Student: A cysteine sits among leucines at this site on the target, a HIT family protein from Actinomycetes. The binder is a 93-residue helical minibinder.

Target: MIDGCKFCALSASPEALIVGSVYVLPDAYPVTPHHVLVIPLRHCSDYFEMTQVELTDTHRALQRLRACLVRDGVEGFNVGWNCGDAAGQTVCHAHCHLIPRRLGDMVDPTGGVRGVIPWRQKYAAMESAPSHSSSVTGSAVGL

Starting binder: SNNLTFEERYEKFKAPYSLRMLKKTIKQLEKMKDIEKIRKKVKELKIILKEMERFKAWLDKKGFKKYKKLKKKGEKLVKKLDKKLEAADAAAN

Predicted structure:
């Protein structure tokens, strides 16, 4: 399925950085310097449709990319997929984000990927002490 | 080419991206007023300048010419901002 899918089209680039069944592409809107995507060559809609071979090759690509990035002074990573419109997926072709992190790139990175809901990134500290926390635990929180 | 190692292929892939980051970082620093933001961004500029010494060989002729201009500008900016940060540290004492 090539027509209308830019990640299918970009997989054919002669300059694609291929690792088995996946390829590496720079993110067009990087969150941090050297933010890249790891993308299966086969058109599949999201992470849950990827084959075991594709997941293995994704991990191999991430390990090799990490080795290069650590050499350049990167100190941490956020790794993940957006799966479905509700999670903000805009291109319907599975793509893993590798986001390099350095100490000091934000004030307090604690919580990491919890920041997909920005006001929920921080852990609730001492929530059980001054007031009931029962409504916080296990509850769905609207915007 | 097909004879390149993964690391060499990654460096070739990364070189034009790192050049764009060098340009962007210089532009941001030229406009930046907040001392603590400057302190962090100058560290980033120093890192990019160092890595470009390794990656510059992968740039095409046009990219290398642009790199030479940006390198001179970046190094001058580092010297200027290091003085500014040093003065700010002295004033804080």
């Amino acid at each position: 399925m090539i027509d209308g899918c830019k990640f299918c089209a970009l997989s054919a680039s002669p300059e694609a950085l291929i690792v088995g069944s996946v390829y590496v592409l720079p993110d067009a809107y990087p969150v941090t310097p050297h933010h890249v995507l790891v993308i299966p060559l086969r058109h599949c809609s999201d992470y849950f449709e990827m084959t075991q071979v594709e997941l293995t090759d994704t991990h191999r690509a991430l390990q090799r990319l990490r080795a290069c990035l650590v050499r350049d002074g990167v100190e941490g990573f956020n790794v993940g997929w957006n799966c479905g419109d509700a999670a903000g997926q805009t291109v319907c072709h599975a793509h893993c984000h590798l986001i390099p992190r350095r100490l000091g790139d934000m004030v307090d990175p604690t919580g990491g990927v919890r920041g997909v809901i920005p006001w929920r990134q921080k852990y609730a500290a001492m929530e059980s002490a001054p007031s009931h926390s029962s409504s916080v635990t296990g509850s769905a929180v609207g915007l | 080419s097909n004879n390149l190692t993964f690391e060499e292929r990654y460096e070739k892939f990364k070189a034009p991206y790192s050049l764009r980051m060098l340009k962007k970082t210089i532009k941001q620093l030229e406009k930046m007023k907040d001392i603590e933001k400057i302190r962090k961004k100058v560290k980033e500029l120093k890192i990019i300048l160092k890595e470009m010494e390794r990656f510059k060989a992968w740039l095409d002729k046009k990219g290398f010419k642009k790199y030479k201009k940006l390198k001179k500008k970046g190094e001058k900016l580092v010297k200027k901002l290091d003085k500014k940060l040093e003065a700010a540290d002295a004033a804080a004492n």

How do they meet?

Tutor: The binder's first helix lies against target Cys68, Leu65 and Leu17, while its second reaches target His34, Asp72 and Arg102. All structures and binding changes here are computed, not measured. Each round mutates the incumbent, the best binder so far.

Student: Tighter or looser binding after Arg9 to Pro?

Tutor: Far looser, by prediction. Arg9 rests against target Leu17, and with proline no reliable binding pose emerges. Proline probably disrupts the first helix.

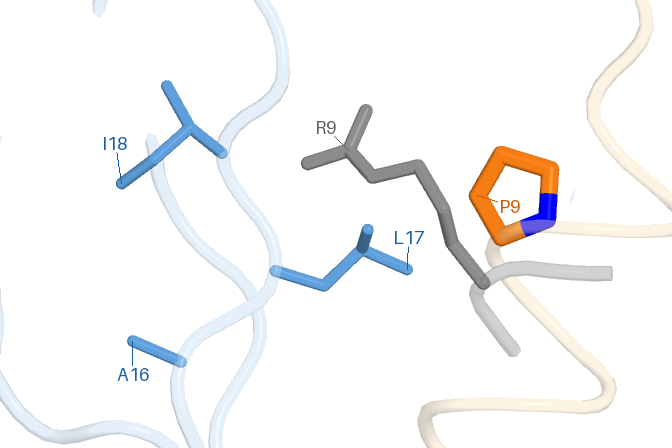
Arg9 to Pro near target Ala16, Leu17 and Ile18, with the old side chain gray, the new orange and target residues blue. Dashes in these pictures mark polar contacts in a single prediction; the discussion ignores those that don't recur across predictions.

Student: Any binding penalty from Phe55 to Asn?

Tutor: Yes, a large predicted penalty. Phe55, in the second helix, only grazes target Asp72, so its contacts don't explain why the variant cannot be placed confidently.

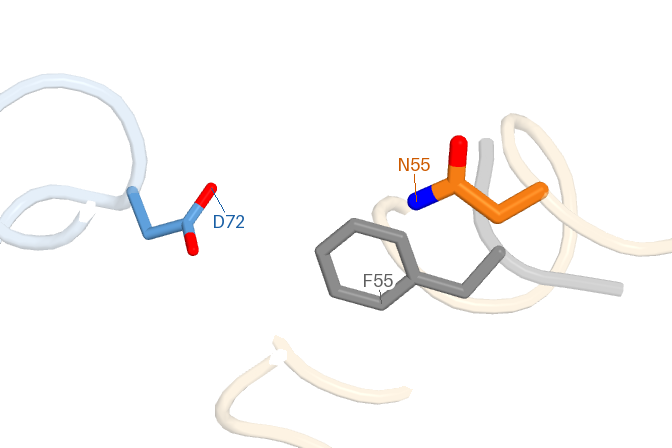
Phe55 to Asn near target Asp72, overlaid on the earlier design's pose.

Student: Do Phe13 to Asn, Tyr17 to His and Glu51 to Asp together gain affinity?

Tutor: No, predicted affinity is about unchanged. Position 13 trades packing on target Val24, Leu25 and Pro26 for a hydrogen bond to target Glu15's backbone. His17 now packs against target Pro26 and Asp51 against target His34, perhaps compensating.

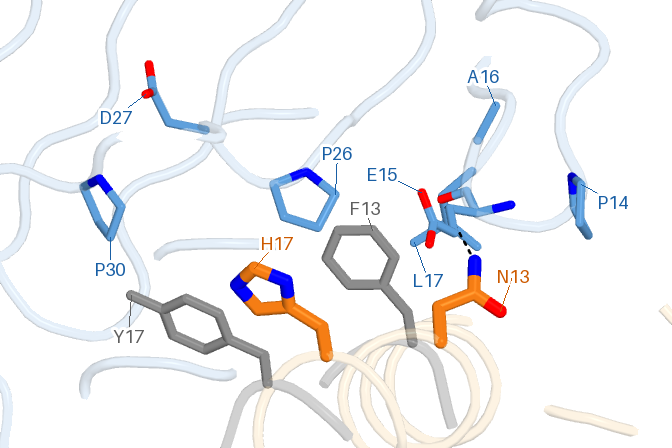
Phe13 to Asn and Tyr17 to His near target Glu15, Leu17 and Pro26.

Student: Are Tyr10 to Trp, Lys43 to Arg and Glu44 to Asp expected to enhance or reduce affinity?

Tutor: Expected to enhance it, and all three enter the incumbent. The larger Trp10 keeps target Leu65 and Cys68, loses Leu17, and adds His34, Val36 and Leu69. On the second helix, Arg43 hydrogen-bonds to the backbone of target Leu103 and Gly104, and Asp44 settles against target Pro33. No single mutation can take the credit.

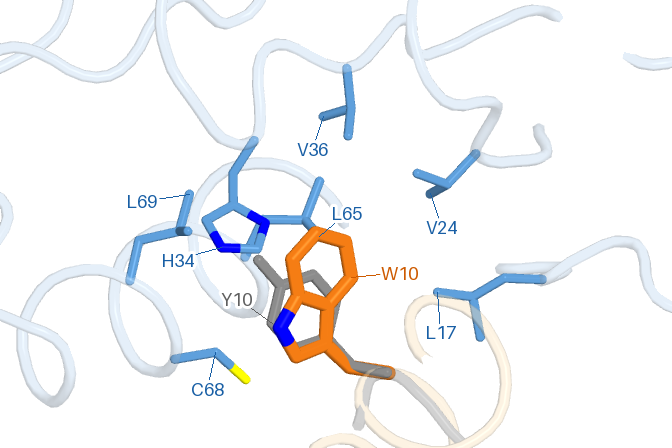
Tyr10 to Trp among target Leu17, His34, Val36, Leu65, Cys68 and Leu69.

Student: If the binder carried Phe13 to Arg, would binding get stronger?

Tutor: No, it is predicted to weaken instead. Arginine hydrogen-bonds to target Pro14's backbone but leaves target Val24, Leu25 and Pro26. That nonpolar patch probably suits a ring better than a charge.

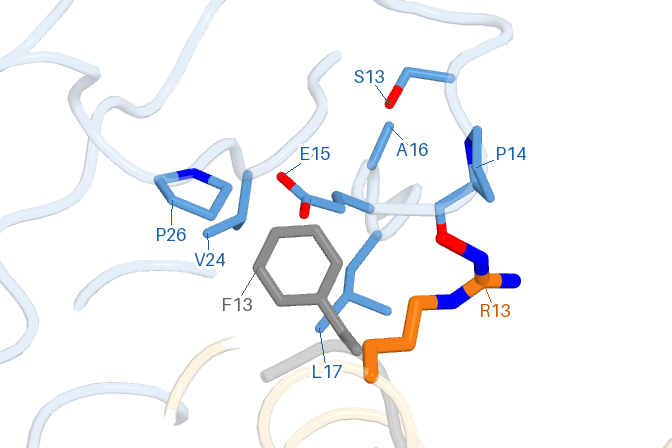
Phe13 to Arg near target Pro14, Glu15, Leu17, Val24 and Pro26.

Student: How's binding affected by Glu51 to Arg?

Tutor: Very negatively, in the prediction. Glu51 hydrogen-bonds to target His34, whereas the arginine variant has no dependable pose. A long, positive side chain may not fit there.

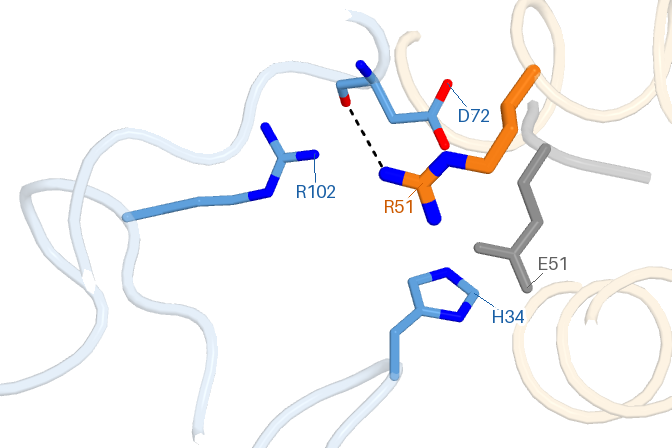
Glu51 to Arg near target His34, Asp72 and Arg102.

Student: Tighter or looser after Glu51 to Ala?

Tutor: Tighter, as modelled, so Ala51 is kept. It loses the hydrogen bond to target His34, and Trp10 loses its His34 contact too, so contacts don't explain the gain. Perhaps a small, neutral residue avoids the cost of partly burying a charge.

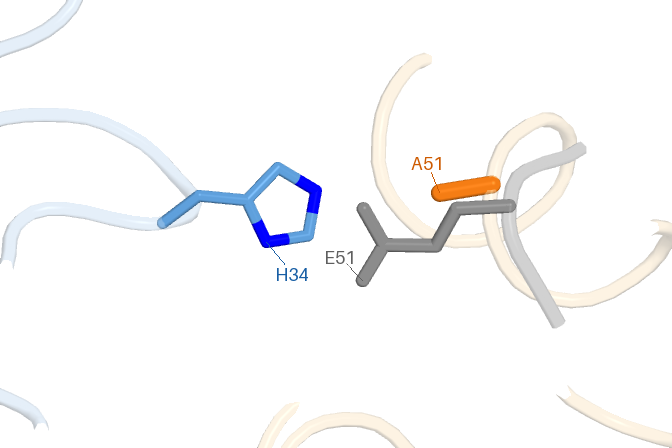
Glu51 to Ala beside target His34.

Student: Any penalty from Trp10 to Gly, Phe13 to Ser and Arg43 to Tyr?

Tutor: Yes, a heavy one is predicted, with no convincing complex. Arg43 only skims the target in this incumbent, while the two rings cover much of its nonpolar surface. Their loss is the likelier cause, though this round cannot separate the three.

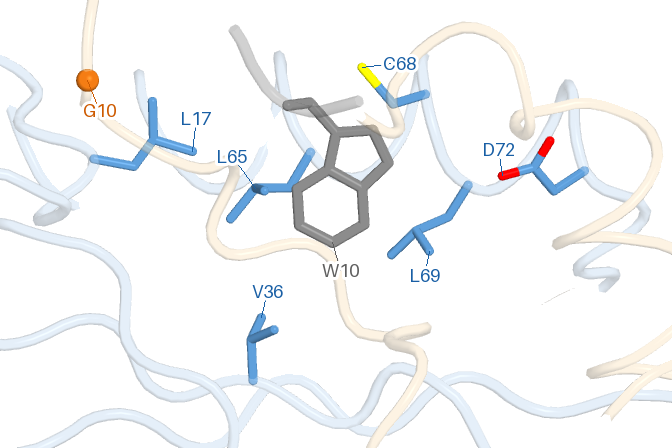
Trp10 to Gly, overlaid on the earlier design's pose, near target Val36, Leu65, Cys68 and Leu69.

Student: Is Tyr17 to Gln a gain-of-affinity mutation?

Tutor: No, computed affinity is essentially unchanged, and Tyr17 stays. Either side chain leans on target Pro26, suggesting that this contact needs no ring.

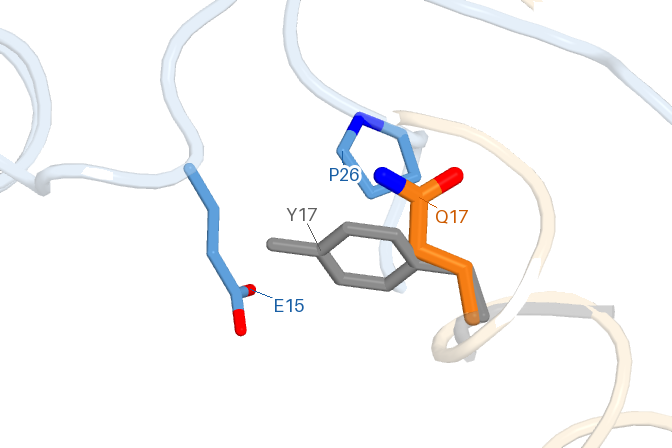
Tyr17 to Gln near target Glu15 and Pro26.

Student: Should we expect Arg9 to Glu, Phe13 to Ser and Arg54 to Glu to enhance or reduce affinity?

Tutor: Expect a sharp reduction. In the incumbent, Arg9 hydrogen-bonds to target Ile18's backbone, Phe13 covers its nonpolar patch, and Arg54 forms a salt bridge with target Asp72. The variant has no trustworthy pose, possibly through both lost packing and charge repulsion.

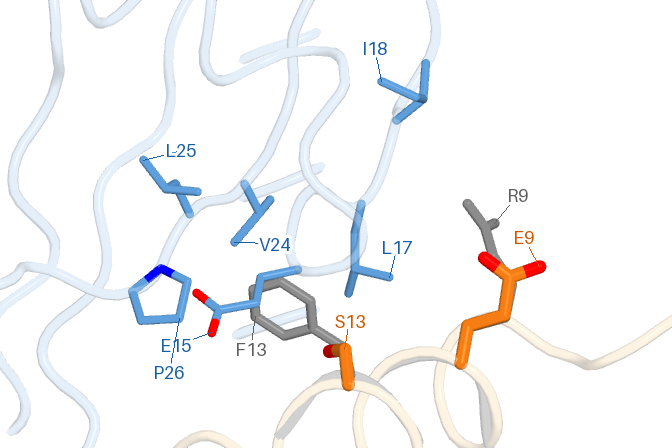
Phe13 to Ser and Arg9 to Glu near target Leu17, Ile18, Val24 and Pro26.

Student: With Lys14 to Gln, would binding get stronger?

Tutor: Yes, it is predicted to, and Gln14 joins the incumbent. Lys14 packs against target His34 and hydrogen-bonds to it. Glutamine only brushes it, and binder Ser18 supplies a hydrogen bond instead. The histidine may prefer a neutral neighbor.

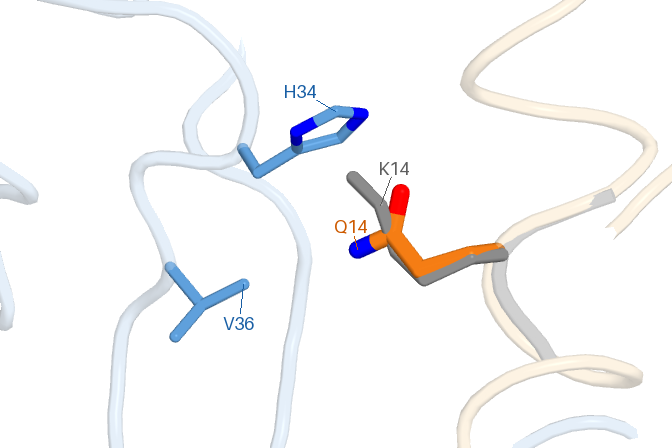
Lys14 to Gln near target His34 and Val36.

Student: How's binding affected by Ile47 to Val?

Tutor: It isn't, really, in the prediction, so Ile47 remains. Valine is one carbon smaller but still reaches target Pro33 and Arg102.

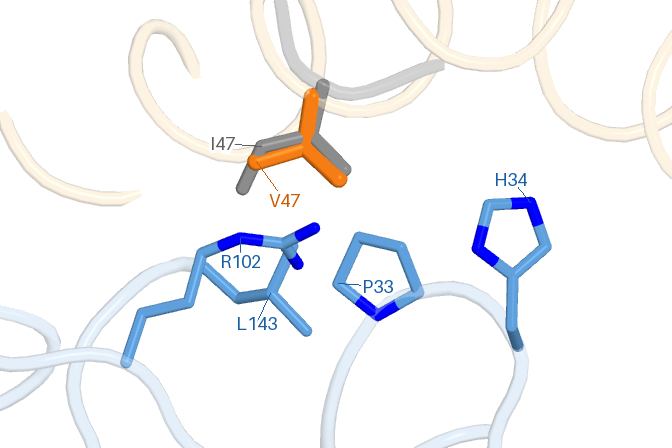
Ile47 to Val near target Pro33, His34 and Arg102.

Student: Tighter or looser after Glu7 to Gln and Arg54 to Met?

Tutor: Neither, really, as computed. Position 7's salt bridge with target Arg71 becomes a hydrogen bond. Position 54's bridge with target Asp72 becomes packing, and its like-charge encounter with target Arg71 disappears. Losses and gains may cancel.

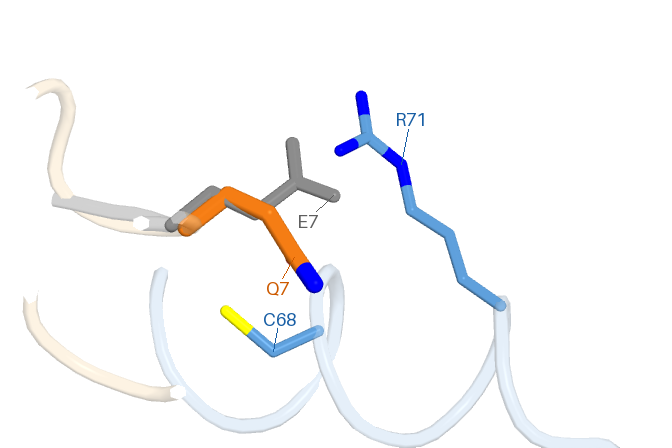
Glu7 to Gln beside target Cys68 and Arg71.

Student: Any binding penalty from Phe6 to Ser with Ile48 to Trp?

Tutor: Yes, a large computed penalty. Phe6 spans target Leu17, Val19, Arg64, Leu65 and Cys68, a surface serine hardly reaches. Trp48 keeps target Pro33 and adds His34, but binder positions 9, 10 and 13 all lose some packing. Removing Phe6 plausibly loosens the first helix, although the bulky tryptophan could contribute.

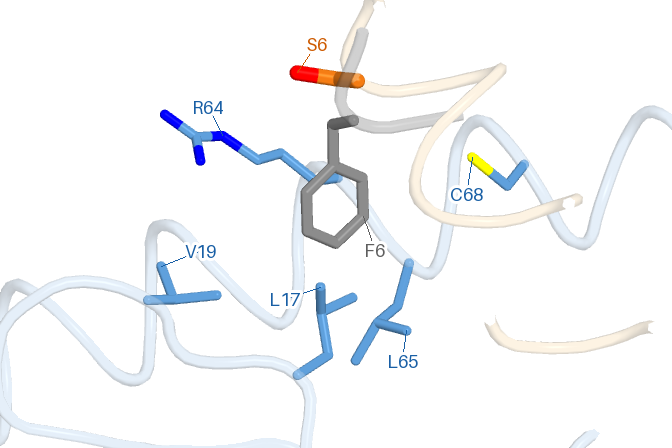
Phe6 to Ser among target Leu17, Val19, Arg64, Leu65 and Cys68.

Student: Do Trp10 to Tyr and Glu11 to Asp bring a gain in affinity?

Tutor: Yes, predicted affinity improves, and both carry forward. Tyr10 exchanges target Val36 for Leu17 while keeping Leu65, Cys68 and Leu69. The shorter Asp11 retains the salt bridge to target Arg71, though binder Glu7 loses its own. Tyrosine and tryptophan are never compared alone, so neither is established as the better ring.

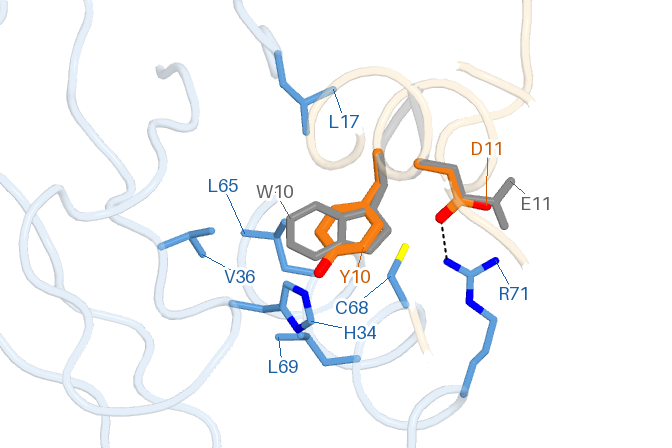
Trp10 to Tyr and Glu11 to Asp near target Leu17, Val36, Cys68, Leu69 and Arg71.

Student: Is Tyr10 to Met expected to be affinity-enhancing or affinity-reducing?

Tutor: Expected to be strongly reducing. Methionine keeps target Leu17, Leu65 and Cys68 but misses Leu69, and binder Phe6 loses target Leu65 and Cys68. A rigid ring may organize this cluster better than a flexible chain.

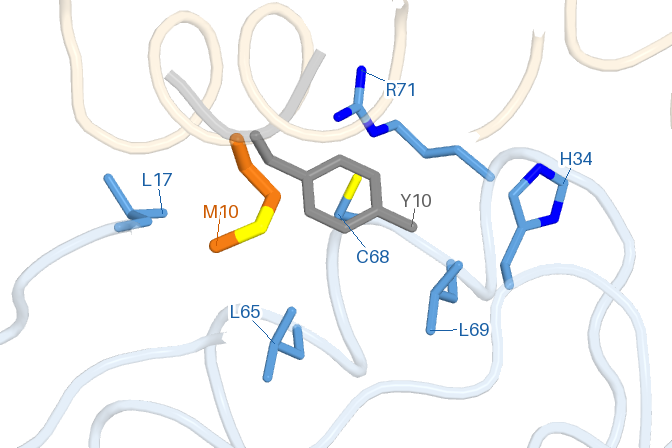
Tyr10 to Met among target Leu17, Leu65, Cys68 and Leu69.

Student: If the binder carried Asp11 to Glu, Gln14 to Lys and its own Lys71 to Met, would binding strengthen?

Tutor: No, it is predicted to weaken greatly. Glu11 loses the bridge to target Arg71 and sits near the like-charged target Asp72, which Lys14 now pairs with. Binder position 71, in the third helix, makes no lasting target contact either way. The charge rearrangement may be responsible, but it isn't isolated.

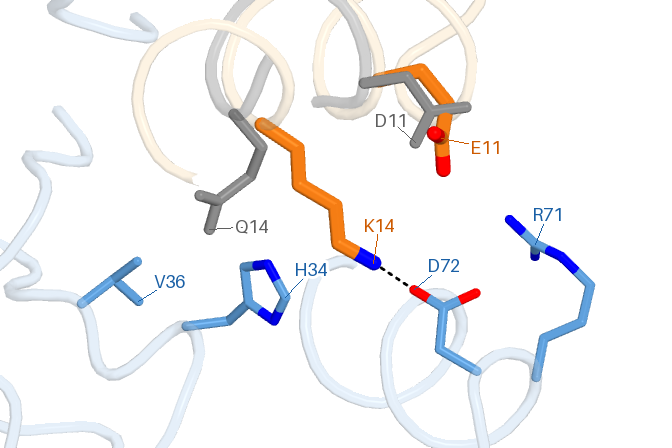
Gln14 to Lys and Asp11 to Glu near target His34, Val36, Arg71 and Asp72.

Student: How's binding affected by Glu7 to Arg with Asp11 to Leu?

Tutor: Negatively, by prediction. Arg7 keeps the packing on target Cys68 and Arg71 but brings positive charges together, and Leu11 gives up the salt bridge. Target Arg71 seems to favor an acidic partner.

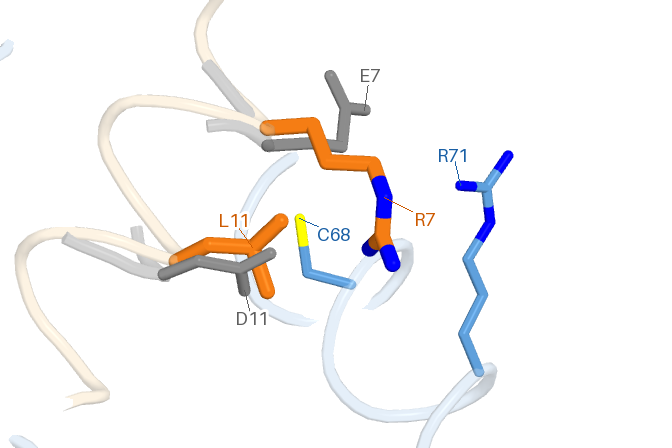
Glu7 to Arg and Asp11 to Leu near target Cys68 and Arg71.

Student: Tighter or looser after Gln14 to Met and Ala51 to Pro?

Tutor: Neither, really, as modelled, so the incumbent stands. Met14 keeps target His34 and adds Val36, and Pro51 meets target Asp72. Binder Tyr10, Phe13 and Phe55 each lose some packing, perhaps offsetting that.

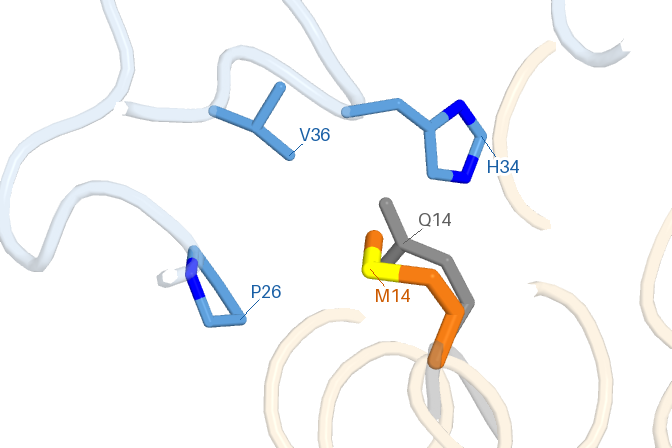
Gln14 to Met near target Pro26, His34 and Val36.

Student: Which design ranks best overall?

Tutor: The incumbent from the Trp10 to Tyr and Glu11 to Asp round, predicted to bind far better than the start, with a confidently modelled interface. It differs from the start by Asp11, Gln14, Arg43, Asp44 and Ala51.

Its sequence: SNNLTFEERYDKFQAPYSLRMLKKTIKQLEKMKDIEKIRKKVRDLKIILKAMERFKAWLDKKGFKKYKKLKKKGEKLVKKLDKKLEAADAAAN

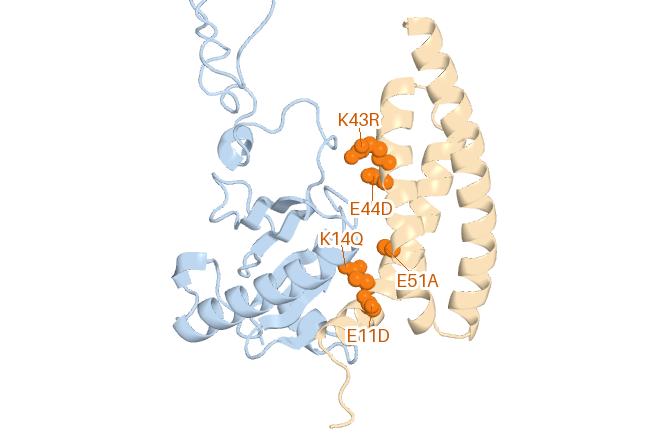
The final complex, with the target pale blue, the binder pale orange and side chains that differ from the start as orange spheres.

Student: So what does this target want from a binder?

Tutor: The predictions favor an aromatic face on the first helix: Phe6 and a ring at position 10 over target Leu65 and Cys68, and Phe13 over target Val24 to Pro26, although Asn13 is tolerated alongside other mutations. They also favor an acid at 11 facing target Arg71, and neutral Gln14 and small Ala51 near target His34. Arg43 and Asp44 reach the target's loops, but their support comes only from a combined change. Binder positions 17 and 47 allow some variation.

The predictions argue against proline at 9, methionine at 10, arginine at 13 or 51, and asparagine at 55. They also disfavor combinations that strip away the core rings or leave target Arg71 without an acidic partner.